# A minibinder against a Bacteroidota WG repeat-containing protein

The binder covered a surface of strands and loops, rich in aromatic and acidic side chains, on a WG repeat-containing protein from Bacteroidota. The starting design, 70 residues long, met it with an N-terminal loop and two helices. All structures were modeled, so every effect on binding described here is a prediction, not a measurement.

Target sequence: MIRFSLLFLLAFLACQSNIAQNAPEPLVLQEDPASGQYGYADATGKVQIAAGKYAYCMTDTFRTHAIVRLRTQPKWVVIDRQERVLYEVFPYDNGPDYPSEGLFRIMVDGKIGYADGETFEIVIQPQFGCAYPFEGGQARVSYDCQSVQDGEYTSWESASWQYVDRQGVVK

Starting binder: RQPGRSPENETFTERAARELLDELNEAVASGLKSEPEGLRIRREIFDYLWKGREMTEEDKERILERIRSR

Predicted complex (target, then binder):
Amino acid sequence: MIRFSLLFLLAFLACQSNIAQNAPEPLVLQEDPASGQYGYADATGKVQIAAGKYAYCMTDTFRTHAIVRLRTQPKWVVIDRQERVLYEVFPYDNGPDYPSEGLFRIMVDGKIGYADGETFEIVIQPQFGCAYPFEGGQARVSYDCQSVQDGEYTSWESASWQYVDRQGVVK
Amino acid sequence: RQPGRSPENETFTERAARELLDELNEAVASGLKSEPEGLRIRREIFDYLWKGREMTEEDKERILERIRSR
Repeated sequence: MIRFSLLFLLAFLACQSNIAQNAPEPLVLQEDPASGQYGYADATGKVQIAAGKYAYCMTDTFRTHAIVRLRTQPKWVVIDRQERVLYEVFPYDNGPDYPSEGLFRIMVDGKIGYADGETFEIVIQPQFGCAYPFEGGQARVSYDCQSVQDGEYTSWESASWQYVDRQGVVK
Repeated sequence: RQPGRSPENETFTERAARELLDELNEAVASGLKSEPEGLRIRREIFDYLWKGREMTEEDKERILERIRSR
């Protein structure tokens, strides 16, 4: 009788410990009024990312990922809660790209891929030289394209445009 | 046009956001808007784009008034 009760109690404790896990509390954008620069604080108001560490903080509520602008390089990046840079965000009109059909463009080592705007998971690995936003379930891409400068404007030219679907299949 | 997005395929919200950002950049450069307030307005505009929220004509006019006011 007593021996079976002890084993039952140990199993119960293990189950309770699993259900007691909580998601990390979000960080909120915090402006330093003296400098006008931004950082992130926790719910208690404790600074977790100092104002001015990044040139700009685009994300208001930092749950798992945040879009920030680096101070040392003119790049938009996604960071995690350990401030690890996961990838660059493709720049559009001096800002970061935004989702089209749930996917936004990212860059690693100058190659373009796509990440999920809700999870920030890489859906299509960075591999393209040129890549358009998703439209109608696919995106126009090229492995072999050139950027052509015309004053302040840049355009993409390629003899070999292809399409990629949401599963990463190129046709 | 800018690489990677086609202006002829812009939604109303995308076109409105681009036009508001152009106006905002000019307002910050001229000193009409401070850089911190400029960043706050930019964040509101970006939220429409990131979340896929539709910007109405009234929303565009409200943000434009905020850009142009002192």

Each round changed the working design, the best binder so far, and was judged against it.

## Round 1: p.Arg18Val, p.Arg40Lys and p.Arg42Lys

Binder Arg18, in helix 1, grazed target Tyr92 and Asp93. In helix 2, Arg40 formed a salt bridge with target Glu31, and Arg42 rested on target Met58. The variant underperformed in silico and was dropped. Lys40 kept the bridge, but Val18 and Lys42 hardly reached the target. Weaker packing along helix 2 may have contributed, though no single change could be blamed.

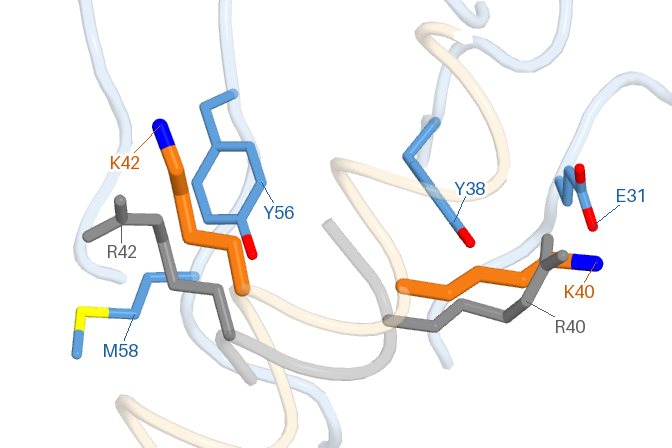
Changes p.Arg40Lys and p.Arg42Lys near target Glu31 and Met58, with old side chains gray, new ones orange and target residues blue. Only one of the repeated predictions is pictured each time, with dashes for its possible hydrogen bonds; the text follows the consensus of the predictions, so the two can differ.

## Round 2: p.Glu14Lys

Binder Glu14, in helix 1, lay against target Tyr98. Predicted affinity decreased, so glutamate stayed. Lys14 added a hydrogen bond to target Ser100, but binder Arg5 lost its bonds to target Asp97 and Tyr98. The new positive charge may have displaced that arginine.

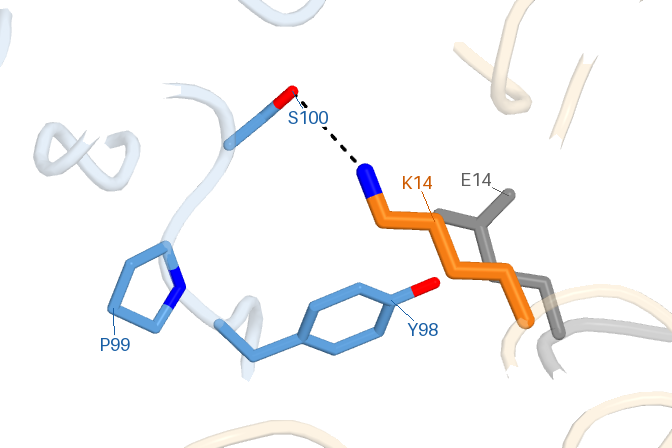
Change p.Glu14Lys with target Tyr98, Pro99 and Ser100.

## Round 3: p.Arg5Lys

From the binder's loop, Arg5 paired with target Asp97, hydrogen-bonded to Tyr98 and Ser100, and packed against Tyr92 and Pro133. Predicted affinity was essentially unchanged, and arginine was retained. Lys5 traded that network for contact with target Glu135. New contacts elsewhere in the loop, and less repulsion from target Arg105, perhaps compensated.

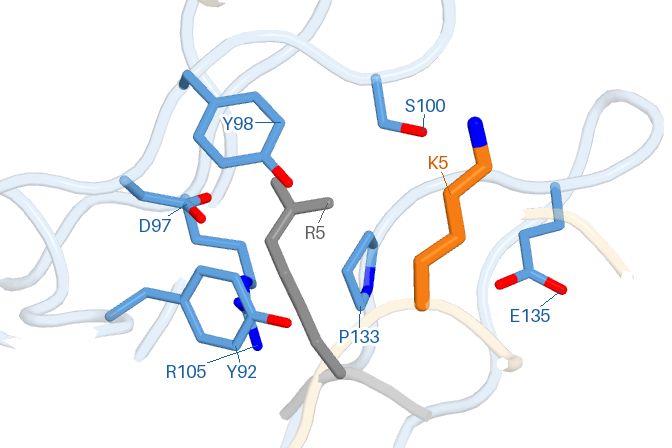
Change p.Arg5Lys amid target Asp97, Tyr98, Arg105 and Glu135.

## Round 4: p.Arg1Gln

The binder's terminal Arg1 brushed target Tyr153 and Thr154. The variant performed comparably in silico and was not adopted. Gln1 was equally peripheral, suggesting that the charge mattered little.

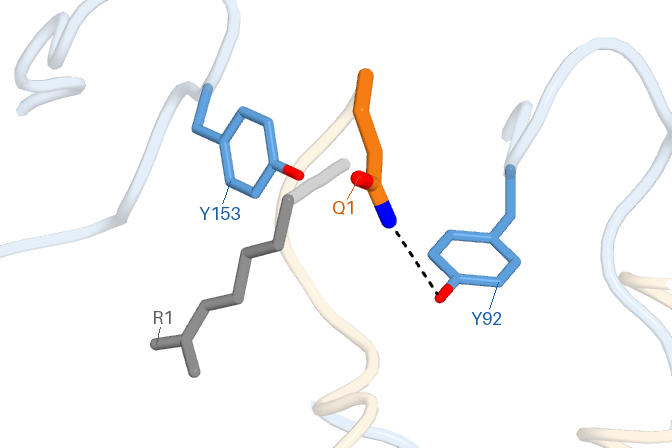
Change p.Arg1Gln near target Tyr92 and Tyr153, with the old binder superimposed on the new pose.

## Round 5: p.Pro36Lys

Binder Pro36, in helix 2, sat against target Gly36. Predicted affinity increased, and Lys36 entered the working design. It hydrogen-bonded to the backbone of target Pro33 and packed along Ser35 and Gly36, while binder Arg43 gained hydrogen bonds to target Tyr56 and Met58. Lysine's reach and terminal amine probably suited the exposed backbone.

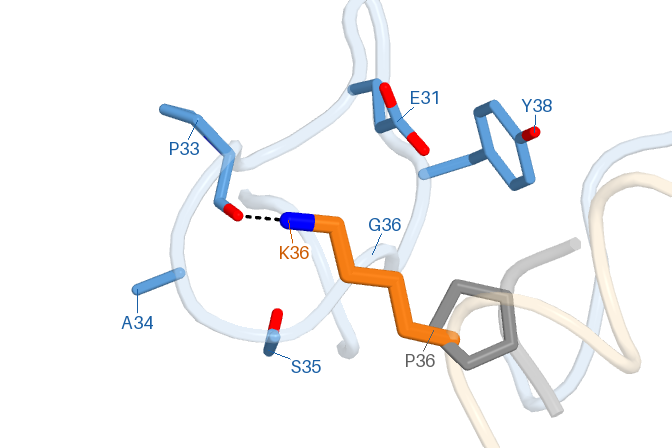
Change p.Pro36Lys beside target Pro33, Ser35 and Gly36.

## Round 6: p.Pro3Asn

In the binder's loop, Pro3 lay across target Thr154, Ser155 and Trp156. By the model, the variant was about as likely to bind, and proline stayed. Asn3 made only glancing contacts, so the ring's packing appeared dispensable.

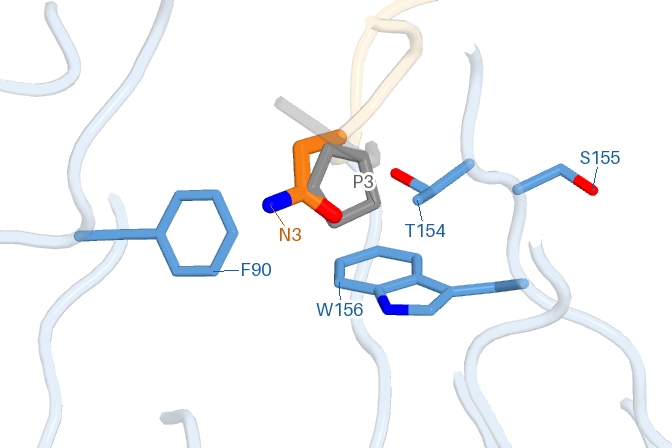
Change p.Pro3Asn near target Thr154, Ser155 and Trp156.

## Round 7: p.Arg5Gln, p.Leu49Val and p.Trp50Gln

Binder Arg5 held its network around target Asp97. In helix 2, Leu49 touched target Tyr98, while Trp50 nestled among target Met58, Ile67, Tyr98, Pro99, Phe104 and Phe120. Predicted affinity decreased sharply, and the changes were discarded. Val49 still met Tyr98, Gln5 retained only target Tyr92, and Gln50 left the hydrophobic pocket nearly empty. Since position 5 had tolerated losing its network, removing tryptophan was the likeliest cause, although it was never tested alone.

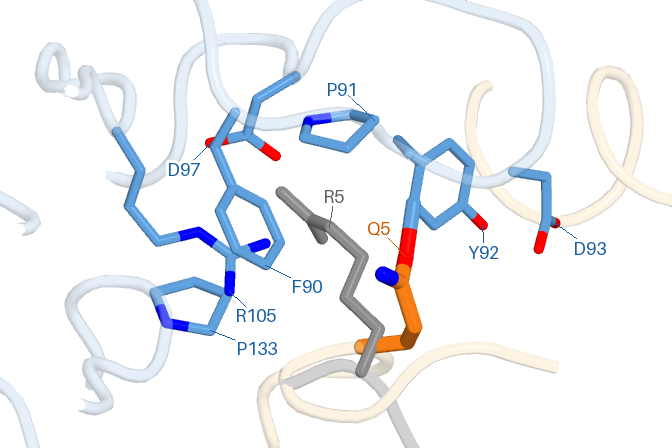
Change p.Arg5Gln with target Tyr92, Asp97 and Pro133.

## Round 8: p.Pro3Met

Binder Pro3 again started on target Thr154 through Trp156. Methionine made no appreciable difference in silico and was not kept. It gained a backbone hydrogen bond with Thr154 but lost Trp156, plausibly an even exchange.

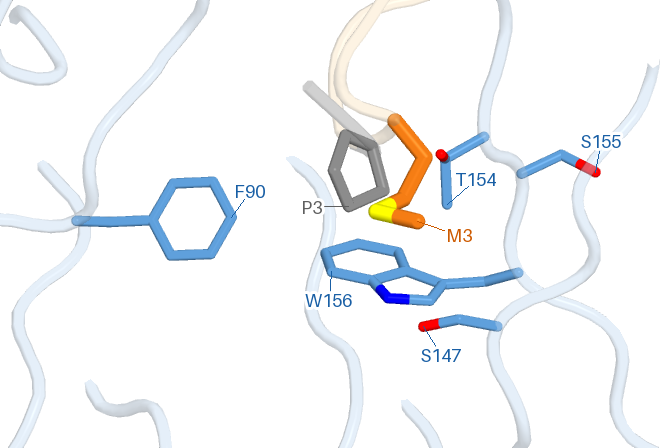
Change p.Pro3Met alongside target Thr154, Ser155 and Trp156.

## Round 9: p.Lys36Ala

Binder Lys36 reached the backbone of target Pro33. With alanine, the design was less likely to bind, by the model, so lysine remained. Ala36 was too short to reach, and helix 1 also lost contact with target Asn94. This suggested that lysine had offered more than the removal of proline.

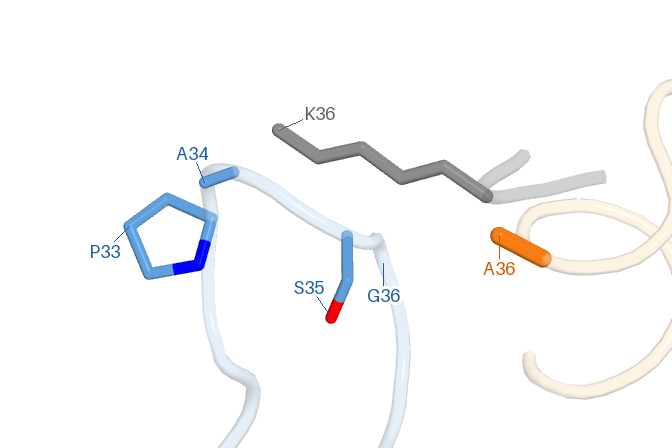
Change p.Lys36Ala facing target Pro33 through Gly36.

## Round 10: p.Pro3Val, p.Arg40Tyr and p.Lys51Arg

Binder Pro3 covered target Thr154 through Trp156, Arg40 paired with target Glu31, and Lys51, in helix 2, skimmed target Asp60. The variant underperformed by a wide margin in silico and was set aside. Val3 preserved the packing, Arg51 found no stable partner, and Tyr40 merely grazed target Tyr38. Losing position 40's salt bridge may have hurt, but binder Lys36 took over Glu31 and helix 1 lost target Asn94, leaving the cause uncertain.

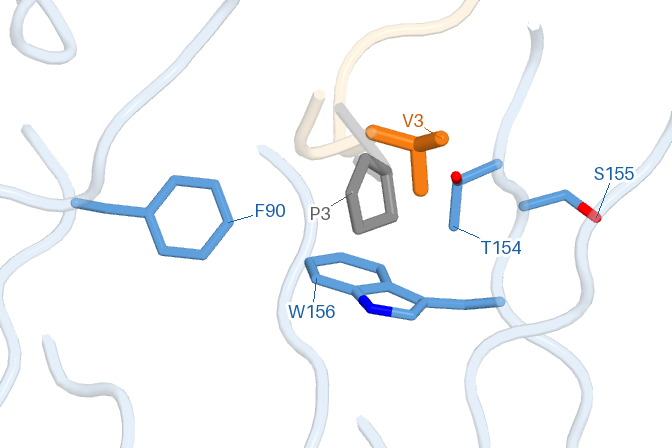
Change p.Pro3Val next to target Thr154, Ser155 and Trp156.

## Round 11: p.Gln2Asn, p.Glu10Lys and p.Phe46Asn

In the binder's loop, Gln2 rested on target Tyr92 and Asp93, and Glu10 brushed Tyr92. Phe46, in helix 2, packed against target Tyr56, Trp76, Gly95 and Pro96. Predicted affinity fell steeply, and nothing was carried forward. Asn2 hydrogen-bonded to target Pro91 and Asp93, while Lys10 and Asn46 made only faint contacts. Replacing a buried ring with a small polar group was probably costly, though binder Arg5 also lost bonds and the changes were not separated.

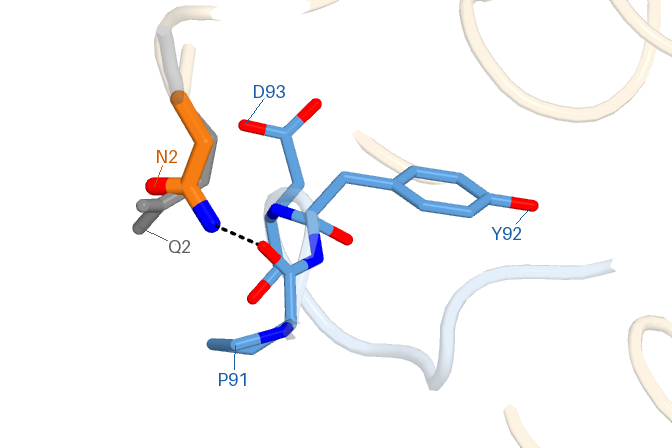
Change p.Gln2Asn with target Pro91, Tyr92 and Asp93.

## Round 12: p.Arg1His

Binder Arg1 now lay on target Tyr153 and shared a backbone hydrogen bond with Thr154. Predicted affinity held steady, and arginine stayed. His1 preserved both interactions, consistent with little need for a particular side chain.

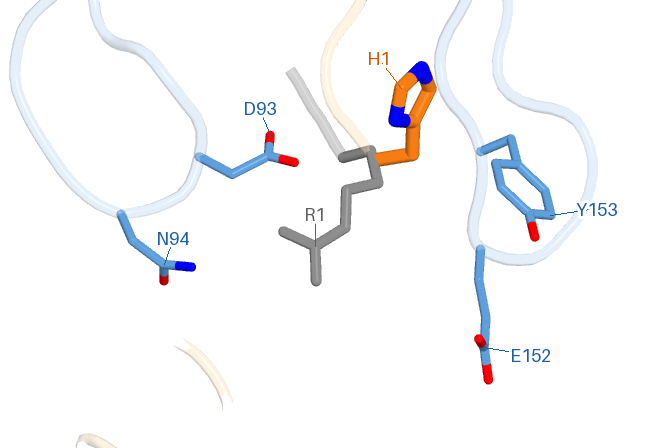
Change p.Arg1His near target Glu152 and Tyr153.

## Round 13: p.Leu39Lys

Binder Leu39, in helix 2, contacted target Gln37 and Tyr56. The lysine variant outperformed the working design in silico and replaced it. Lys39 packed against target Tyr38 and Tyr56, its backbone hydrogen-bonded to Tyr56, and its amine reached the backbone of Ala55. A flexible stem with a polar tip apparently suited this site, although the Ala55 bond did not persist in later models.

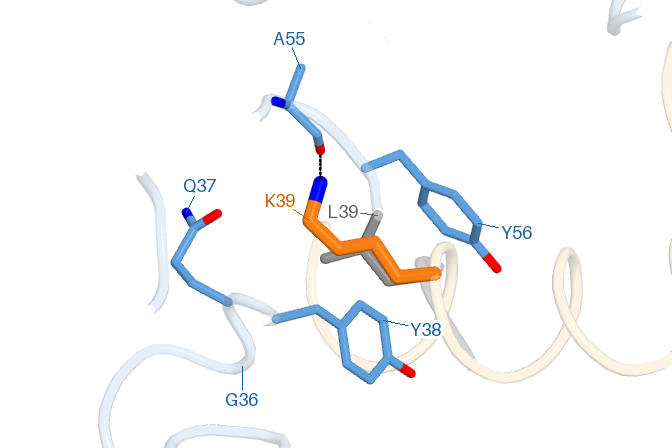
Change p.Leu39Lys among target Tyr38, Ala55 and Tyr56.

## Round 14: p.Pro3Asn

Binder Pro3, still on target Thr154 through Trp156, was changed to asparagine in the new background. Predicted affinity again scarcely moved, and proline remained. Asn3 packed against Thr154 and Ser155, offering no evident advantage.

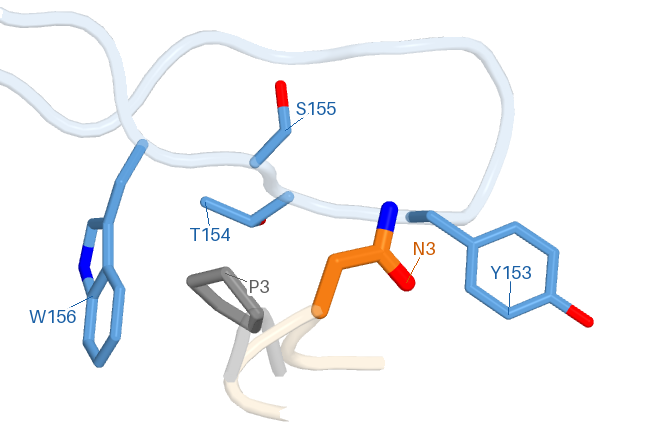
Change p.Pro3Asn beside target Tyr153 through Trp156.

## Round 15: p.Pro3Asn, p.Ser6Asn and p.Pro7Ile

Binder Pro3 held the same contacts, while its loop neighbors Ser6 and Pro7 had no stable target partners. This variant was more likely to bind, by the model, and became the working design. Asn3 packed against target Tyr153 and formed a backbone hydrogen bond with Thr154, Asn6 met target Tyr132, and Ile7 brushed target Tyr92. Removing both prolines may have let the loop settle better. Because Asn3 alone had been neutral, the gain presumably needed one or both of the other changes.

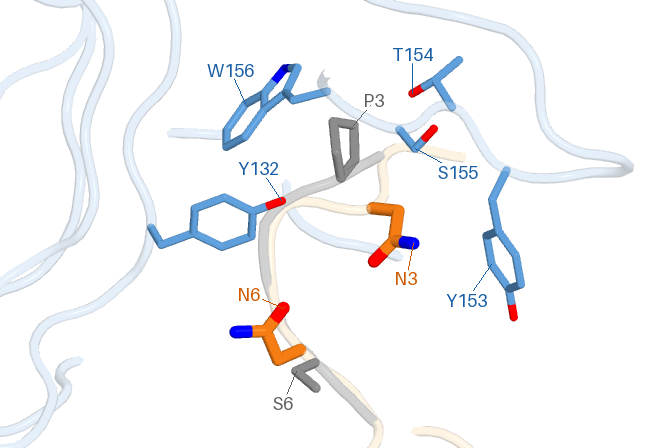
Changes p.Pro3Asn and p.Ser6Asn with target Tyr132, Tyr153 and Thr154.

## Round 16: p.Lys39Phe

Binder Lys39 lay against target Tyr38 and Tyr56, with its backbone hydrogen-bonded to the latter. Phenylalanine underperformed in silico, so lysine was retained. Phe39 touched both tyrosines and target Cys57 but lost the hydrogen bond, which extra hydrophobic contact apparently could not replace.

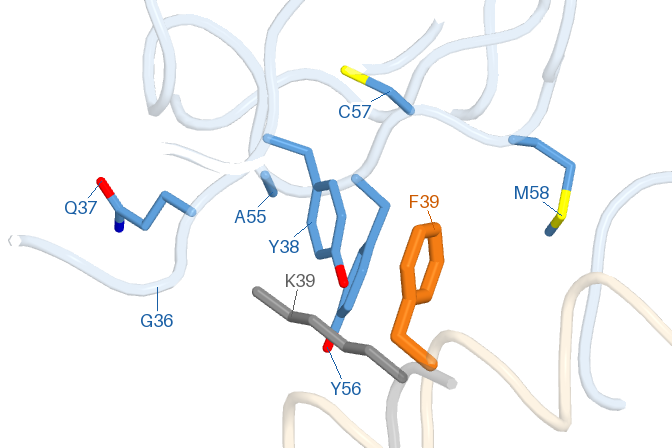
Change p.Lys39Phe with target Tyr38, Tyr56 and Cys57.

## The final design

The best design, from round 15, carried p.Pro3Asn, p.Ser6Asn, p.Pro7Ile, p.Pro36Lys and p.Leu39Lys. It far outperformed the starting binder in silico, and its interface was modeled with confidence.

Final binder: RQNGRNIENETFTERAARELLDELNEAVASGLKSEKEGKRIRREIFDYLWKGREMTEEDKERILERIRSR

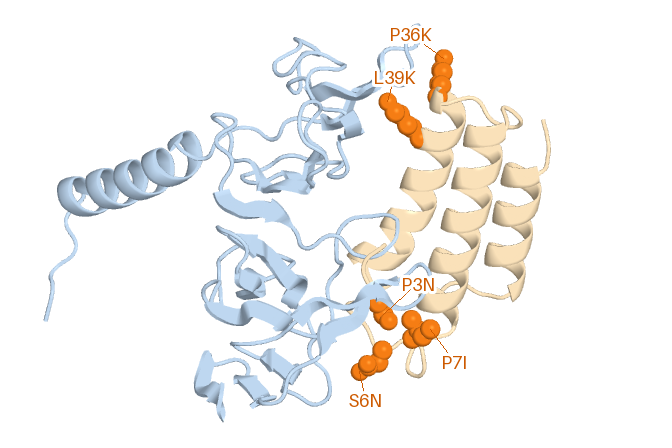
The final complex, with the target pale blue, the binder pale orange and side chains differing from the start as orange spheres.

## What the target wanted

The predictions favored large aromatics at binder positions 46 and 50, covering the hydrophobic surface around target Trp76, Pro96 and Phe104. Small polar replacements fared very poorly, though only in combined changes. Lysine was preferred to proline or alanine at binder position 36, and to leucine or phenylalanine at 39. Binder Arg40 and Arg43 supplied salt bridges to target Glu31 and Asp60, although Arg43 was never varied.

In the binder's loop, the models favored Asn3, Asn6 and Ile7 together, while tolerating the single changes tried at positions 1, 3 and 5. They argued against lysine in place of binder Glu14, and against giving up the aromatic rings or backbone hydrogen bonds of helix 2.